Remodelling a helical minibinder against the N-terminal helix of an E2 enzyme

Some protein surfaces offer a binder neither a clean greasy pocket nor a simple charged patch, but a mixture of the two. The target here, an N-terminal E2 ubiquitin-conjugating enzyme domain, presents such a surface: oily side chains lie among acids and bases, so a residue that suits one spot may be wrong a single helical turn away. E2 enzymes carry activated ubiquitin on its way to substrate proteins. All structures and effects described here were computed from models of the interface; none was measured in an experiment.

Target sequence: MAGLSPSERRLQKELMSLMKEPPPGVEVDFDLAEQNLLHWIINMEGAAGTLYEGERFQLQFKFSNKYPFDSPEVTFVGNNIPVHPHIYSNGHICLSILTDDWSPALSVQSVCLSIVSMLSSCKEKQRPPDNAFYVKTCNKNPKKTKWWYHDDSV

Starting binder sequence: QSARAHRIRILRVLLRLIRREIADVEADGGGDPEELAELRAERAEFAQELAEALALQRGSRHRHHRHGHHGDEEEEEEEEEEELAARRLLRRLQ

The target's first helix supplies R9, Q12, K13, M16, M19 and K20, with L4 in the loop before it. Beyond lie E27 on a strand and F30, D31 and E34 on another helical stretch. M16, M19 and F30 call for nonpolar partners, the lysines and R9 for acids, and E34 for a base. The 94-residue minibinder met this surface mostly with its first helix, while its second helix contributed E42 and F46, both near the target's K20. Each variant below was compared with the best design so far.

1. The first variant carried F46→I, on the binder's second helix. F46 had packed against the target's K20, at the edge of the interface. Introducing the substitution left the predicted affinity for the target about the same, and the starting design was kept. In the model, I46 made only slight contact with the target's M16. The binder's R20 also lost a salt bridge with the target's E34, while its D24 gained a hydrogen bond to the backbone of L4. The likely reason for the small effect is that F46 had contributed little from this edge.

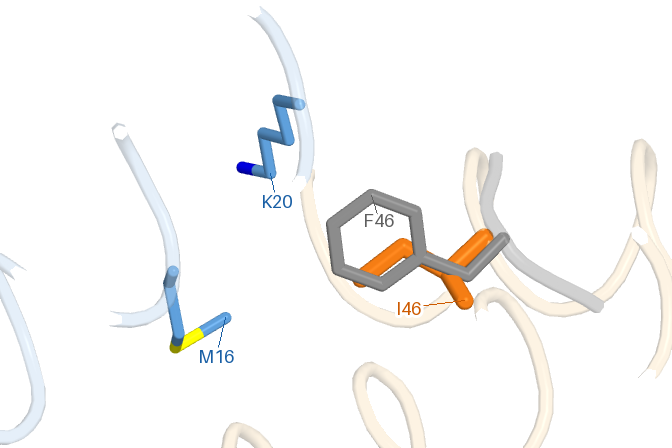
F46→I in close-up, with the old side chain gray, the new one orange and the target's M16 and K20 blue. These views use one predicted model apiece and draw its polar contacts as dashes; the text follows the consensus of the predictions, so the two can differ.

2. Next came I10→M, in the middle of the binder's first helix. I10 had packed on the target's M19 and F30. Scoring the substitution suggested far better binding to the target, and M10 was carried forward. The new side chain packed on the same two residues, while V13 of the binder gained contact with the target's E34 and R20 again lost its salt bridge there. The contacts alone do not explain so large a predicted gain. One inference is that methionine's longer, more flexible chain fills the space beside M19 and F30 better.

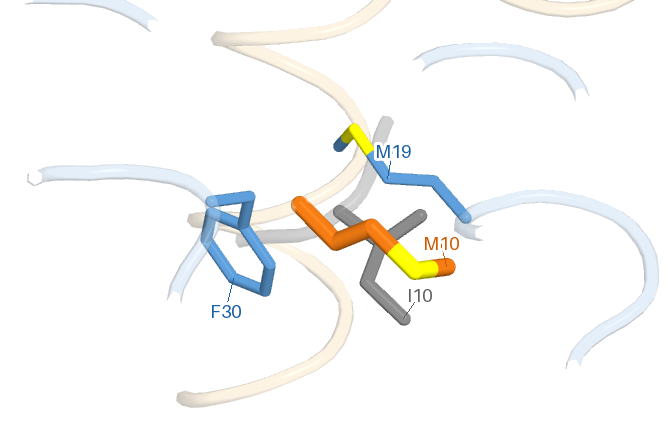
I10→M in close-up, with the target's M19 and F30.

3. The third variant carried L14→V, one turn further along the same helix. L14 had packed on the target's M16, M19 and the aliphatic part of K20. With valine in place, the binder plausibly binds the target much worse, according to the prediction, so L14 was retained. The model did not settle on a reliable placement for this variant, so its new contacts cannot be read. Valine is smaller than leucine, and the probable cost was lost nonpolar contact at this spot.

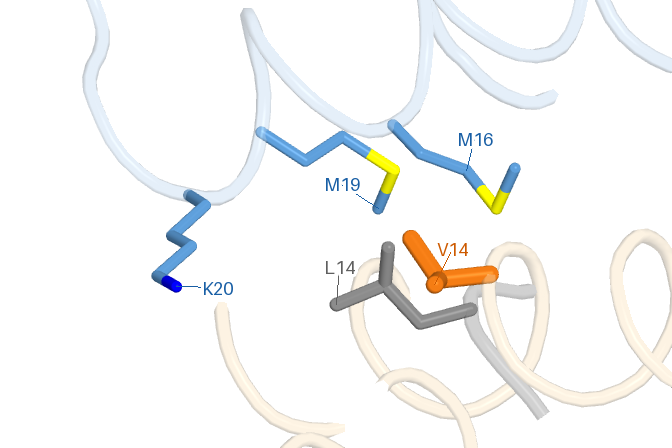
L14→V in close-up, with the target's M16, M19 and K20.

4. E21→R reversed a charge toward the end of the binding stretch of the first helix. E21 had packed on the target's K13 and formed a salt bridge with it. The interaction between the target and this variant was predicted to suffer, and the substitution was set aside. R21 now placed a positive charge close to the positive K13, and the binder's R20 lost its hydrogen bond to the target's Q12. Repulsion between the like charges is the simplest explanation.

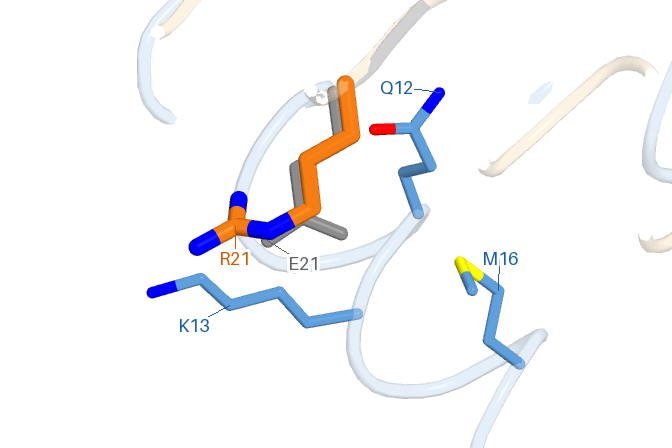
E21→R in close-up, with the target's Q12, K13 and M16.

5. V13→N exchanged a nonpolar side chain for a polar one of similar size. V13 had packed on the target's M19, F30 and E34. In the computed comparison, the substitution appeared to compromise binding severely, and valine stayed. No dependable arrangement of this variant on the target emerged, so there are no new contacts to interpret. Asparagine's polar amide was probably a poor match for M19 and F30, which offer it mostly nonpolar surface.

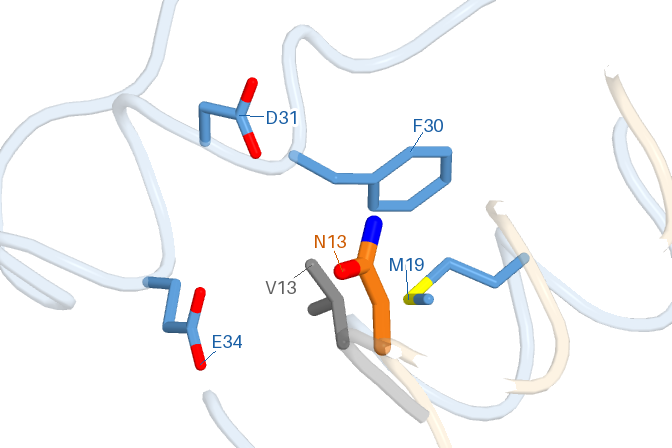
V13→N in close-up, with the target's M19, F30, D31 and E34.

6. The sixth variant carried L17→S, also on the first helix. L17 had packed on the target's Q12, L15 and M16, and its backbone had made a hydrogen bond to Q12. When serine is applied here, contact with the target should weaken greatly, by the model's estimate, and the best design so far was unchanged. The predicted placement was again too uncertain to support a list of contacts. Serine is small and polar, so it probably could not replace the nonpolar surface that leucine had offered L15 and M16.

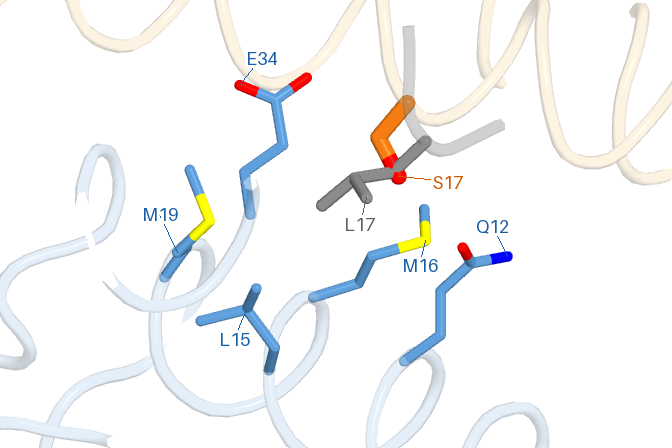
L17→S in close-up, the variant laid onto the earlier design's pose, with the target's Q12, L15, M16, M19 and E34.

7. M10→A returned to the position changed in the second variant. M10 had packed on the target's M19 and F30. Introducing alanine decreased the predicted affinity for the target, and M10 was kept. A10 still touched F30 but no longer reached M19. Alanine's short side chain offers much less nonpolar surface, which is a reasonable explanation for the loss.

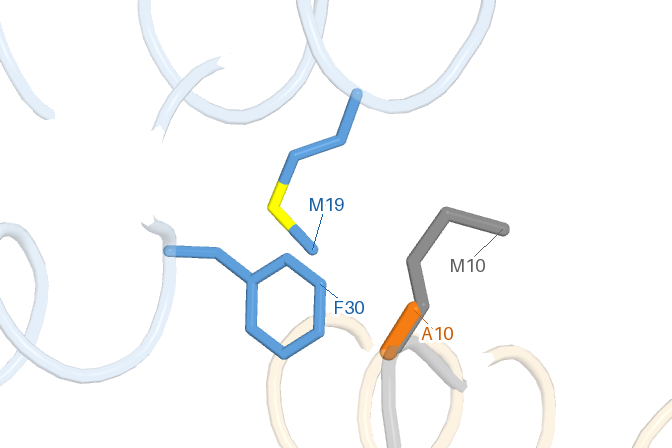
M10→A in close-up, with the target's M19 and F30.

8. R16→W replaced a charged residue on the first helix with a large aromatic one. R16 had formed a salt bridge with the target's E34. Scoring the substitution suggested poorer binding to the target, so arginine stayed in the best design so far. W16 packed against E34 but could not pair with its charge. Elsewhere, the binder's D24 gained a salt bridge with the target's R9, while V13 lost its contact with E34 and L17 its backbone hydrogen bond to Q12. The loss of a positive partner for E34 probably mattered most.

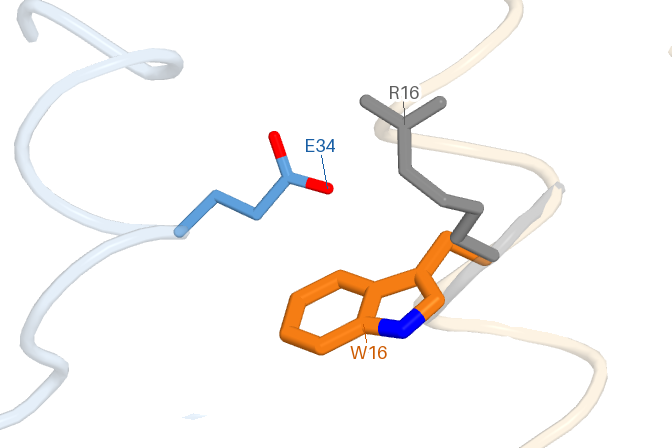
R16→W in close-up, with the target's E34.

9. R16→S tested the same position with a small polar residue. The starting point was again R16, in its salt bridge with the target's E34. With serine in place, the binder plausibly binds the target much worse, as modelled, and the substitution was not carried forward. S16 did make a hydrogen bond to E34, and the binder's L17 gained contact with that residue. Neither appeared to compensate. Serine carries no charge and is far shorter than arginine, so the hydrogen bond was probably a weak substitute for the salt bridge.

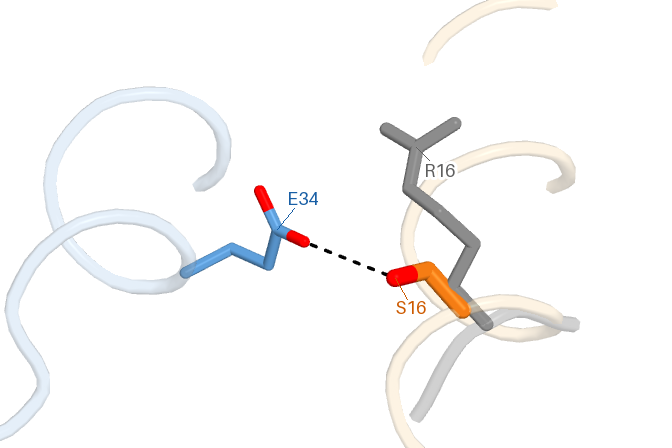
R16→S in close-up, with the target's E34.

10. E21→S revisited the acid that had faced the target's K13, packing on it and forming a salt bridge. The interaction between the target and the serine variant was predicted to be essentially unaffected, and E21 remained in the best design so far. S21 gave up the contact with K13 but made a hydrogen bond to Q12. That new polar contact may have offset the lost salt bridge. Serine also brings no positive charge near K13, unlike the arginine tried earlier.

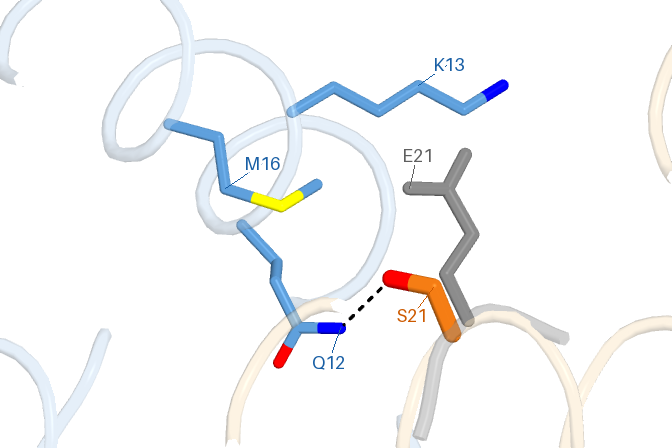
E21→S in close-up, with the target's Q12, K13 and M16.

11. L14→I kept the size and nonpolar character of the side chain but moved its branch point closer to the backbone. L14 had packed on the target's M16, M19 and K20. By computation, the substitution appeared to compromise binding, and leucine was retained. I14 kept its contact with M19 but lost those with M16 and K20. Since the two side chains are equal in size, the difference probably lies in their shape.

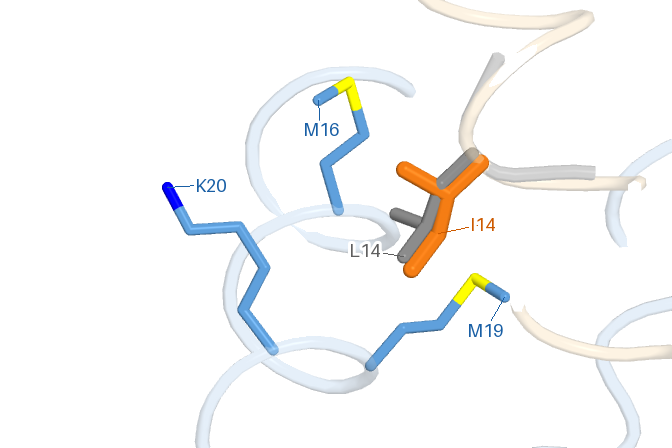
L14→I in close-up, with the target's M16, M19 and K20.

12. D24→F placed an aromatic residue near the end of the binding stretch of the first helix. D24 had come near the target's G3, L4 and R9 but made only marginal contact. When phenylalanine is applied here, contact with the target should strengthen, according to the prediction, and F24 was carried forward alongside M10. F24 packed on L4 and R9. The binder's E21 also gained a salt bridge with R9 and a hydrogen bond to Q12, and R20 packed on Q12, although L17 lost its backbone hydrogen bond to Q12. The added aromatic surface against L4 and R9 is a likely source of the gain.

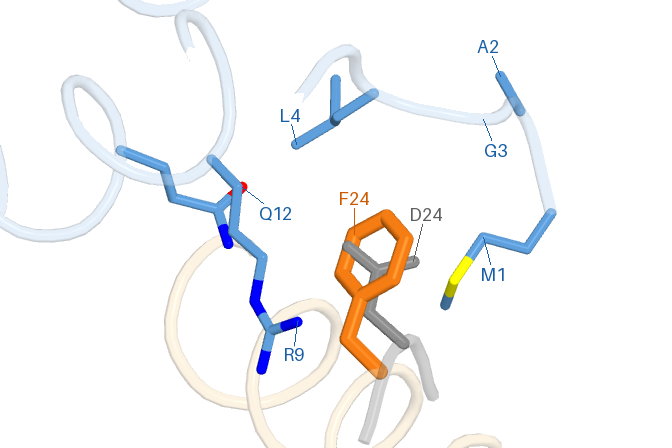
D24→F in close-up, with the target's M1, A2, G3, L4, R9 and Q12.

13. L17→I made a subtler change at the position where serine had been tried. L17 now packed on the target's Q12, L15 and M16. Introducing isoleucine decreased the predicted affinity for the target, and L17 was kept. I17 touched the same three residues, so its own contacts do not explain the result. Nearby, the binder's R20 lost its packing on L4 and E21 its packing on M16, which may reflect a slightly poorer fit of the differently branched side chain.

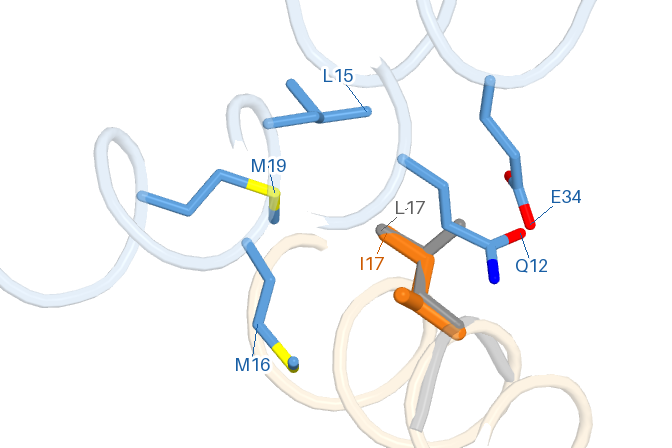
L17→I in close-up, with the target's Q12, L15, M16, M19 and E34.

14. F46→K returned to the second helix, where F46 packed on the target's K20. Scoring the substitution suggested about the same binding to the target, and phenylalanine stayed. K46 made no lasting contact with the target, and the binder's R20 lost its packing on L4. Lysine shares the positive charge of K20, but without close contact between them any repulsion was probably small.

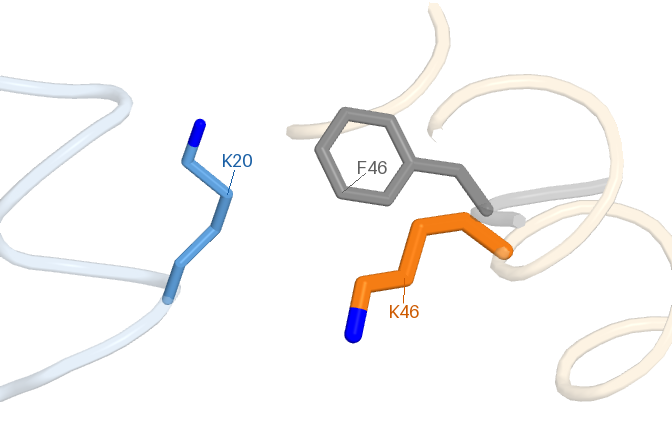
F46→K in close-up, with the target's K20.

15. H6→W enlarged the residue near the start of the first helix. H6 had made a hydrogen bond to the target's E27 and packed on F30. With tryptophan in place, the binder plausibly binds the target worse, by the computed ranking, and H6 was kept. W6 retained both of those interactions and also packed on E27. On contacts alone it should have been at least as good, so the reason for the predicted loss remains unclear.

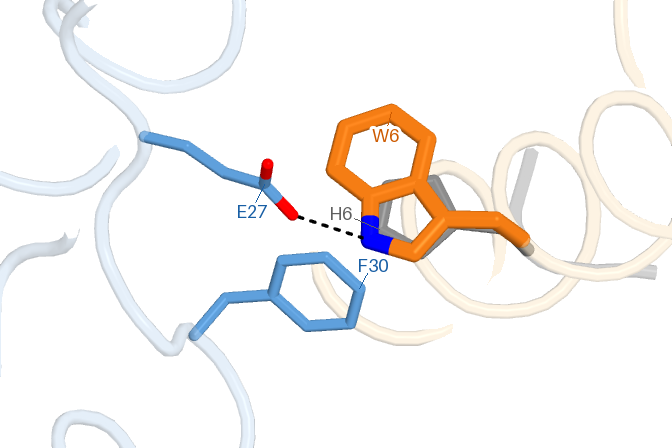
H6→W in close-up, with the target's E27 and F30.

16. E21→L put a nonpolar side chain at a site already tried with arginine and serine. By now E21 formed salt bridges with the target's R9 and K13, made a hydrogen bond to Q12, and packed on K13 and M16. The interaction between the target and the leucine variant was predicted to suffer, so E21 stayed. L21 packed on R9 and K13, and L17 regained its backbone hydrogen bond to Q12, but R20 lost its contacts with L4 and Q12. Leucine can neither pair with the two basic residues nor hydrogen-bond to Q12, which probably explains the cost.

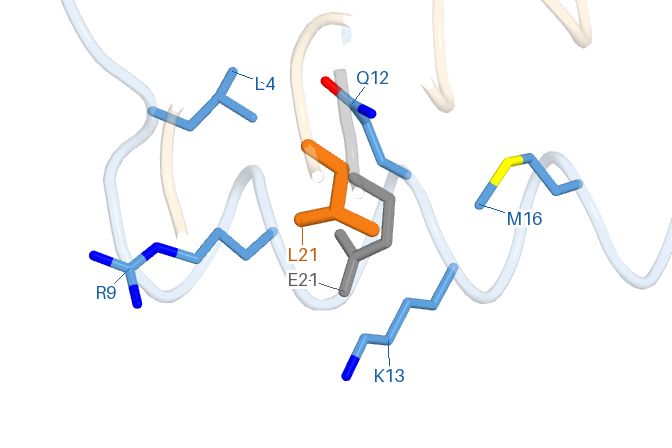
E21→L in close-up, with the target's L4, R9, Q12, K13 and M16.

17. The last variant, F24→Y, added a hydroxyl group to the aromatic residue that packed on the target's L4 and R9. In the model, the substitution appeared to be neutral, and F24 was retained. Y24 kept that packing, touched G3 as well, and made hydrogen bonds to the backbone of A2 and L4. These extra polar contacts brought no clear predicted benefit, perhaps because the aromatic ring already supplied most of what this position offers.

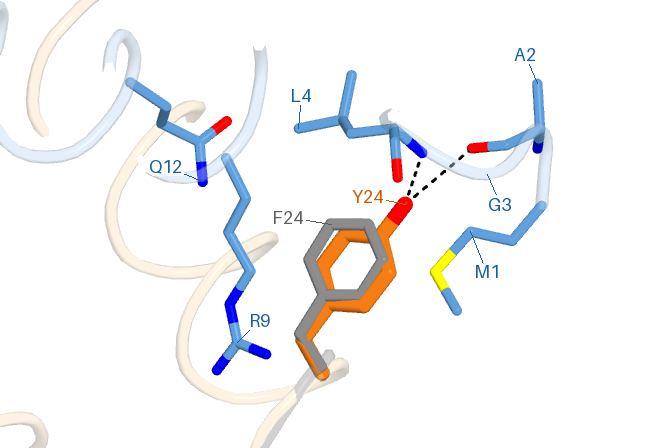
F24→Y in close-up, with the target's M1, A2, G3, L4, R9 and Q12.

The overall best design therefore carried two substitutions, I10→M and D24→F, and was predicted to bind far better than the starting binder. Each was tested singly, and I10→M brought the larger predicted gain.

Final binder sequence: QSARAHRIRMLRVLLRLIRREIAFVEADGGGDPEELAELRAERAEFAQELAEALALQRGSRHRHHRHGHHGDEEEEEEEEEEELAARRLLRRLQ

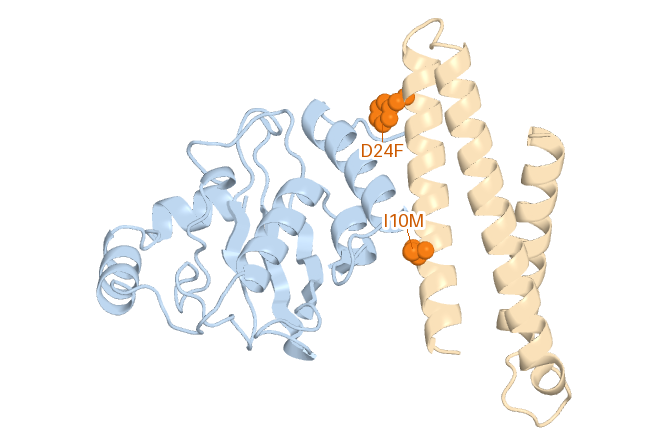
The whole final complex, with the target pale blue, the binder pale orange and the side chains that differ from the start shown as orange spheres.

What this target wants from a binder, as far as the predictions show, is a helix with a nonpolar core and well-placed charges around it. Positions 10, 13, 14 and 17 of the binder carry that core against the target's L15, M16, M19 and F30. The predictions favor methionine at 10, over both isoleucine and alanine, and leucine at 14 and 17, where even isoleucine was expected to cost affinity. At 13 they favor valine over polar asparagine.

Around the core, charge matters. Position 16 favors arginine opposite the target's E34; neither an aromatic ring nor a small hydroxyl replaced it. Position 21 faces K13, Q12 and R9 and favors an acid. Serine was tolerated there before F24 was introduced, but was not retested afterwards, while arginine and leucine were both predicted to be worse. At 24, an aromatic side chain against L4 and R9 is favored over aspartate, with phenylalanine and tyrosine about equal. Histidine at 6 is preferred to tryptophan, for reasons the contacts do not reveal. Position 46 is permissive and offers little to gain from the changes tried.

The substitutions to avoid are those that shorten or reshape the core leucines, bury polar groups against M19 and F30, remove the positive charge facing E34, or bring a positive charge up to K13. An added contact is not a reliable sign of improvement either: tryptophan at 6 and tyrosine at 24 both gained contacts without any predicted gain in affinity.